# Fitting a nanobody to a Shouchella flagellar protein

The site on this Shouchella flagellar protein posed a mixed chemical problem. Nonpolar side chains on a helix and a loop lay among charged neighbours, so a binder had to cover the greasy surface without leaving buried charges unpaired. All structures and outcomes here were predicted computationally, and real binding may differ.

Target sequence: MAELANCQKCGAVFVKNIHSICRSCHEEEERCFQKVNQFLRKRENRSATKQEVVDGTGVSYDMVQTLIRKGRLQLRHFPNLYNICERCKQRTKEPWICHSCREEMKRDLANSEQQSKPAKRIDGEQRSSYRLQETLHKKNE

Starting nanobody: QLQLVESGGGLVQAGGSMRLSCAASRNTFIPLMGWHRQAPGKQRELVAKILLTLTDYADSVKGRFTISRDNTKNTVYLQMNSLKVEDTAVYYCAAADVIESEEYWGQGTQVTVSS

Residues are numbered sequentially along each chain, not by an antibody scheme. Every mutation was in the binder, within its three binding loops (CDR1 to CDR3). Each candidate was made from the running best and compared with it.

## Tyr104Thr

Tyr104, in CDR3, only grazed target Gln8. Following Tyr104Thr, the nanobody was predicted to bind more weakly. It could not be placed reliably, and so faint an original contact did not explain the loss.

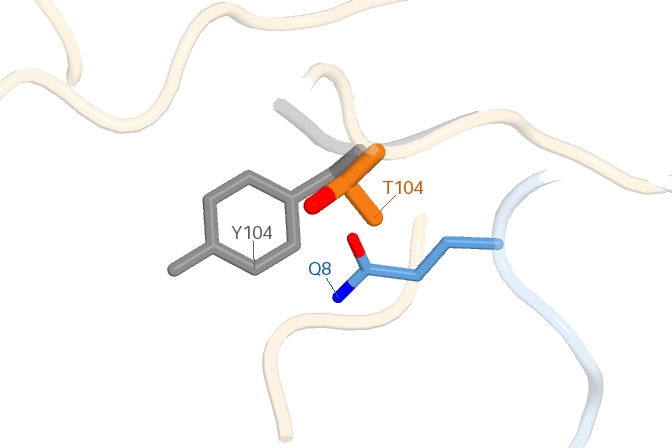
Tyr104Thr is overlaid on the earlier pose near target Gln8, with the old side chain gray, the new one orange and the target blue. Only one of the repeated predictions is pictured each time, with dashes for its possible hydrogen bonds; the text counts only contacts that most of the models share.

## Ala96Val

The binder's Ala96, in CDR3, rested against the target's Trp96. Of the running best and the Ala96Val variant, the better predicted binder was the variant, which was carried forward. Valine kept the contact in a shifted pose, and its extra methyl groups probably covered the indole ring more fully.

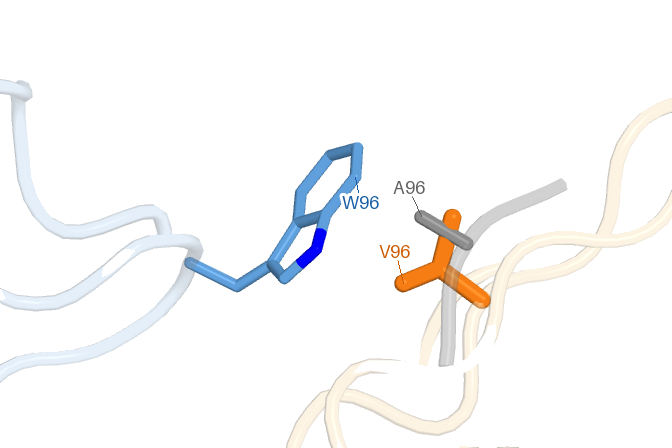
Ala96Val is shown beside target Trp96.

## Val96Phe

Phenylalanine next replaced that valine against target Trp96. The thing to know about Val96Phe was that it greatly weakened the modelled interaction. No dependable pose emerged, suggesting that the space could take valine but not a benzyl group.

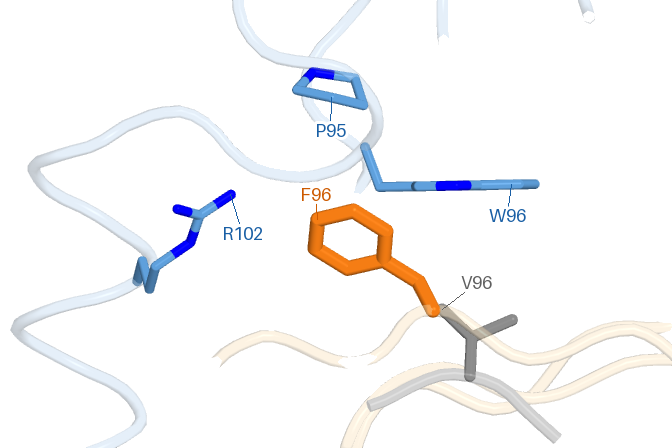
Val96Phe is shown with target Pro95, Trp96 and Arg102.

## Leu52Tyr

Leu52, in CDR2, lay against target Met105. The Leu52Tyr variant was expected to lose much of its affinity. Its placement was uncertain, but a rigid aromatic ring may have been too bulky here.

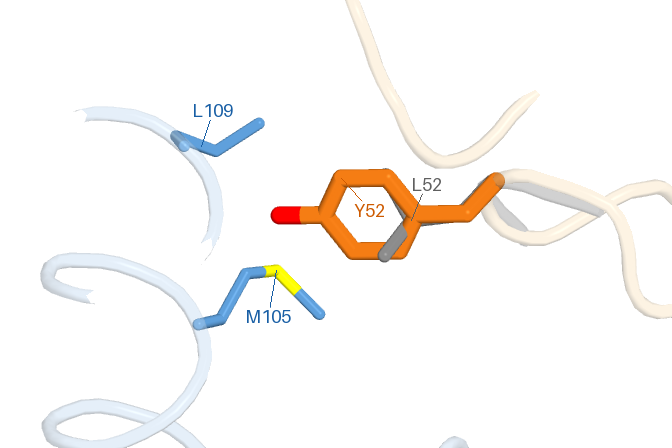
Leu52Tyr is overlaid on the earlier pose near target Met105 and Leu109.

## Leu32Tyr

Leu32, in CDR1, touched target Glu86 and Trp96. Following Leu32Tyr, predicted binding was weaker. Tyrosine kept both contacts and hydrogen-bonded to Glu86, but the pose moved. Binder Val98 left target Trp96, and binder Ile99 lost its backbone hydrogen bond to target Arg102. Those losses probably outweighed the new bond.

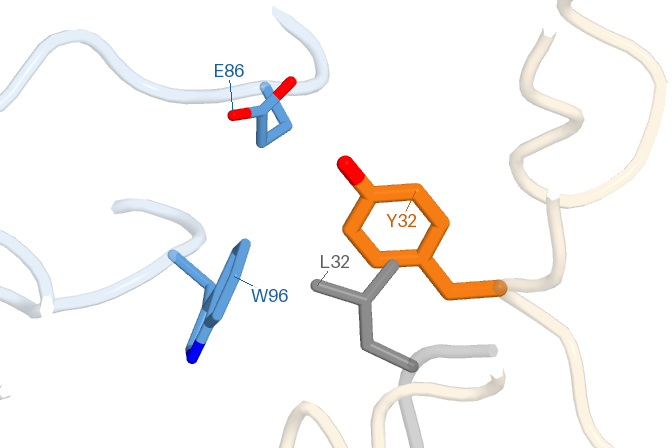
Leu32Tyr is shown with target Glu86 and Trp96.

## Ser101Trp

Ser101, in CDR3, brushed target Pro95 and Trp96. Between the running best and Ser101Trp, neither was clearly the better predicted binder, so serine stayed. Tryptophan met target Ile97 and Arg102 and made a backbone hydrogen bond to target Trp96. In the shifted pose, however, binder Val98 lost target Trp96, Ile97 and Met105, apparently cancelling the gains.

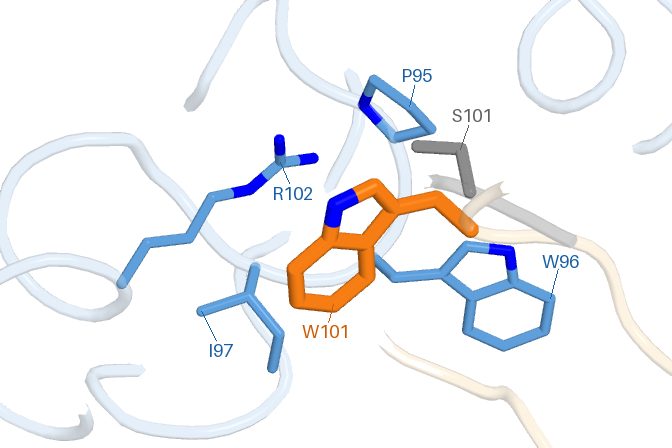
Ser101Trp is shown with target Pro95, Trp96, Ile97 and Arg102.

## Leu32His

Histidine replaced the CDR1 leucine that touched target Glu86 and Trp96. Leu32His weakened the predicted interaction. Histidine kept only Glu86, and although the displaced binder's framework gained contacts with target Cys7, Gln8 and Lys9, its Ile99 lost the hydrogen bond to target Arg102. Both polar rings tried here thus seemed to disturb the seating of CDR3.

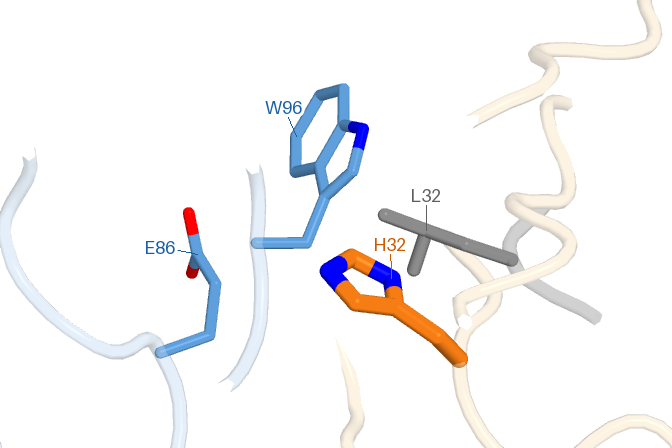
Leu32His is shown with target Glu86 and Trp96.

## Ser101Tyr

This candidate returned to the CDR3 serine that skimmed target Pro95 and Trp96. The Ser101Tyr variant was expected to lose affinity. In an altered pose, tyrosine hydrogen-bonded to target Glu94 and leaned on Pro95, Trp96 and Arg102. These added contacts did not account for the decline.

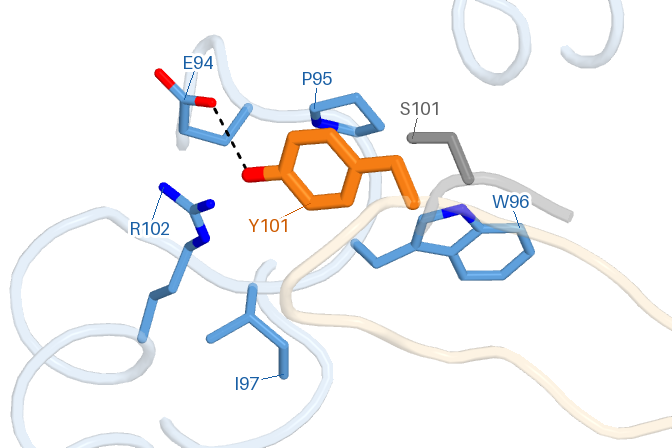
Ser101Tyr is shown with target Glu94, Pro95, Trp96 and Arg102.

## Val98Trp

Val98, in CDR3, nestled among target Trp96, Ile97 and Met105. Following Val98Trp, the nanobody was predicted to bind far more weakly. No trustworthy pose was found; the indole was probably too large for a space that suited valine.

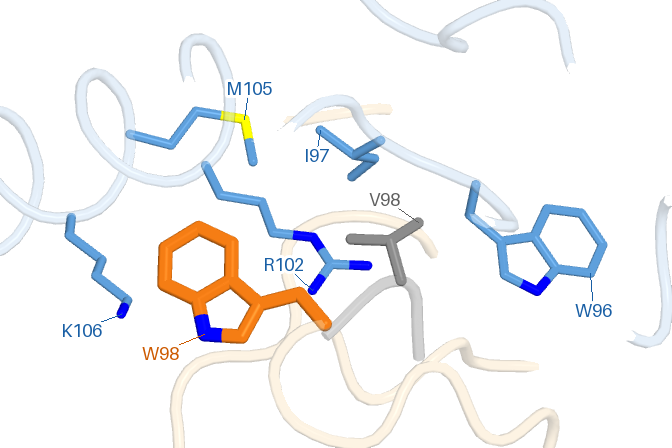
Val98Trp is shown with target Trp96, Ile97, Arg102, Met105 and Lys106.

## Pro31Met

Pro31, in CDR1, sat against target Met105. Of the running best and Pro31Met, the better predicted binder was the variant, which became the running best. Methionine made no lasting target contact, but the pose shifted and binder Ile30 reached target Leu109. Removing proline's backbone constraint may have let the loop settle more favorably.

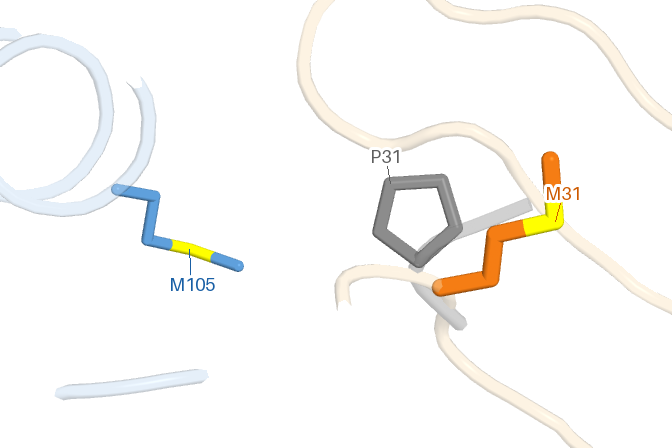
Pro31Met is shown with target Met105.

## Ile30Ser

Ile30, in CDR1, now touched target Leu109. Ile30Ser left the modelled interaction essentially alone and was not kept. Serine still met Leu109, suggesting that isoleucine's extra bulk contributed little.

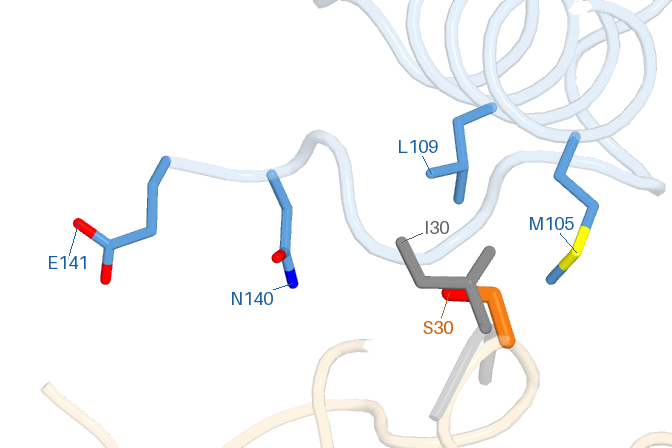
Ile30Ser is shown with target Met105, Leu109, Asn140 and Glu141.

## Asn27Ser

Asn27, in CDR1, had no consistent partner on the target. The Asn27Ser variant was expected to keep about the same affinity, and asparagine stayed. The pose moved, but serine found no partner either, which likely explained the indifference.

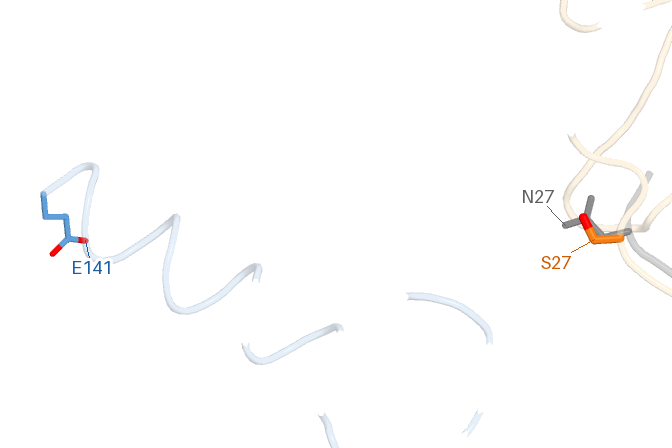
Asn27Ser is shown with target Glu141.

## Leu52Trp

By this stage, the binder's Leu52 lay against target Arg87. Following Leu52Trp, predicted binding was weaker. The pose changed, and tryptophan held no stable contact. As with tyrosine earlier, a large ring apparently fitted this CDR2 position less well than leucine.

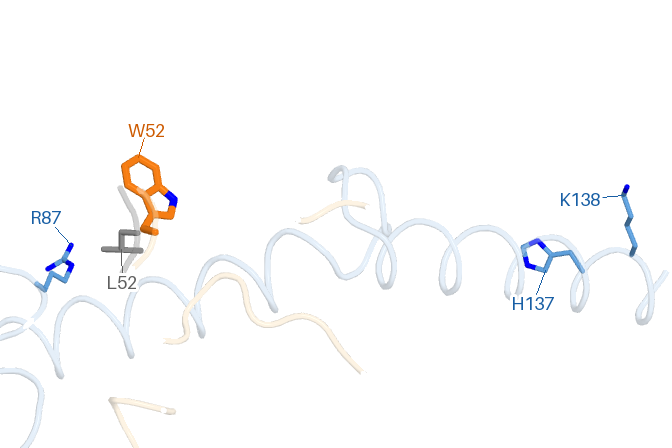
Leu52Trp is shown with target Arg87, His137 and Lys138.

## Ser101Met

Ser101 of CDR3 still made only glancing contact with target Pro95 and Trp96. Between the running best and Ser101Met, the prediction favored neither, and serine remained. Methionine settled against Pro95 in a shifted pose, a contact that seemed to add little.

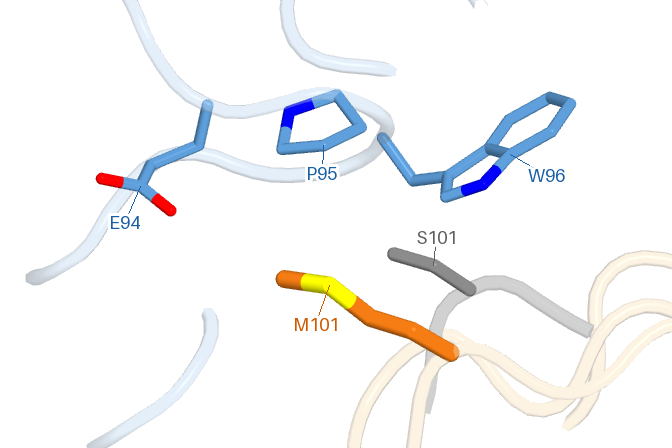
Ser101Met is shown with target Glu94, Pro95 and Trp96.

## Ile99Tyr

Ile99, in CDR3, pressed against target Met105 and Lys106, while its backbone hydrogen-bonded to target Arg102. The thing to know about Ile99Tyr was that it sharply weakened the predicted interaction. Tyrosine kept the bond and touched Arg102 and Lys106, and binder Val98 gained its own backbone bond to Arg102. Yet both binder residues lost Met105 as the pose moved, suggesting that this nonpolar packing mattered more than an added hydrogen bond.

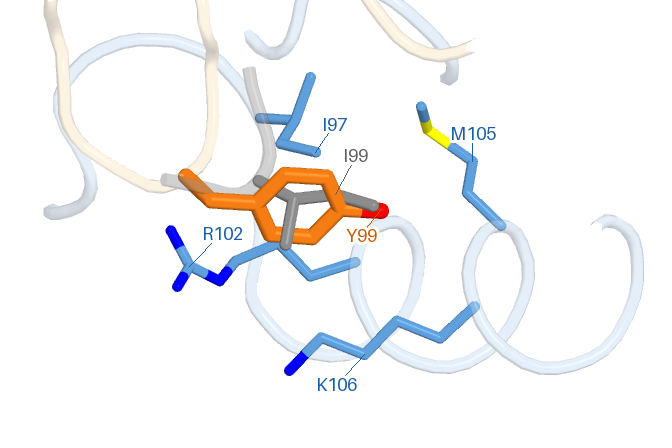
Ile99Tyr is shown with target Ile97, Arg102, Met105 and Lys106.

## Ile30Tyr

Ile30, in CDR1, contacted only target Leu109. The Ile30Tyr variant was expected to gain affinity and was carried forward. Tyrosine spanned target Met105, Asp108 and Leu109. Its broad ring probably covered helical surface that neither isoleucine nor serine could reach.

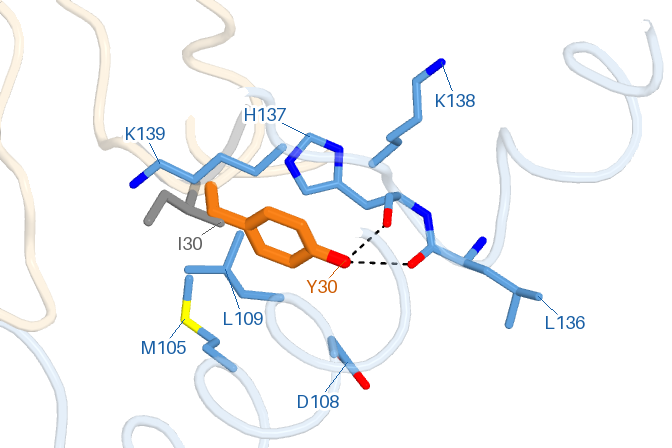
Ile30Tyr is shown with target residues including Met105, Asp108 and Leu109.

## Glu103Val

Glu103, in CDR3, by now only grazed target Trp96. Following Glu103Val, the nanobody was predicted to bind about as strongly as before, so glutamate stayed. Valine's contact was equally faint, suggesting that the charge mattered little here.

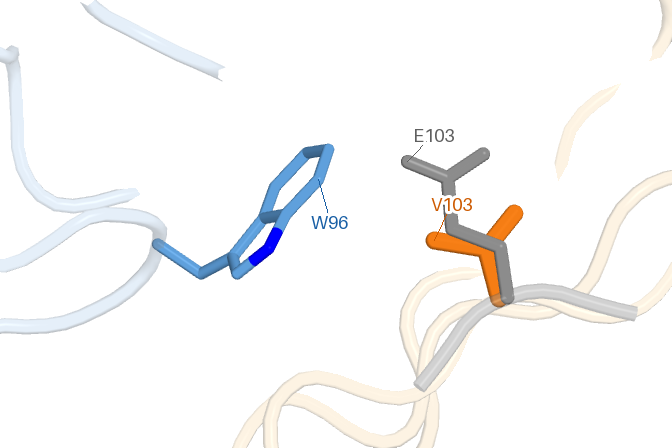
Glu103Val is shown beside target Trp96.

## Ala96Val, Pro31Met and Ile30Tyr together

The best design in the series combined these three mutations. It was predicted to bind far better than the start, although confidence in its modelled interface was only moderate.

Final nanobody: QLQLVESGGGLVQAGGSMRLSCAASRNTFYMLMGWHRQAPGKQRELVAKILLTLTDYADSVKGRFTISRDNTKNTVYLQMNSLKVEDTAVYYCAAVDVIESEEYWGQGTQVTVSS

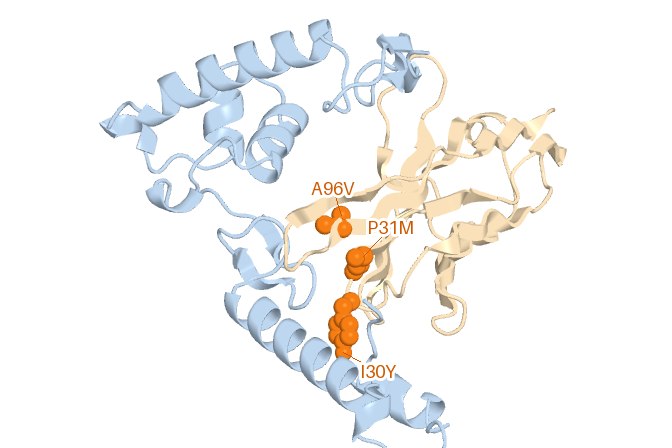
The whole final complex is shown with the target pale blue, the binder pale orange and the side chains that differ from the start as orange spheres.

## What this target wanted from a binder

The predictions favored modest, branched nonpolar side chains in CDR3. Binder Val96 met target Trp96, binder Val98 touched target Trp96, Ile97 and Met105, and binder Ile99 lay along the helix with its backbone bonded to target Arg102. In CDR1, they favored tyrosine at 30 against the helix, methionine over proline at 31, and leucine at 32 against target Glu86 and Trp96.

Around this core, binder Lys49 formed a salt bridge with target Glu86, and binder Leu51, Leu52 and Leu54 gathered against target Arg87. Framework Gln43 touched target Lys9, while framework Arg44 and Trp105 touched target Gln8. Of these supporting residues, only Leu52 was varied.

The predictions argued against aromatic replacements at binder positions 32, 52, 96, 98 and 99, and against exchanging Tyr104 for threonine. Enlarging Ser101 brought no benefit. Overall, they favored covering more of the target's helix while preserving the nonpolar packing of CDR3.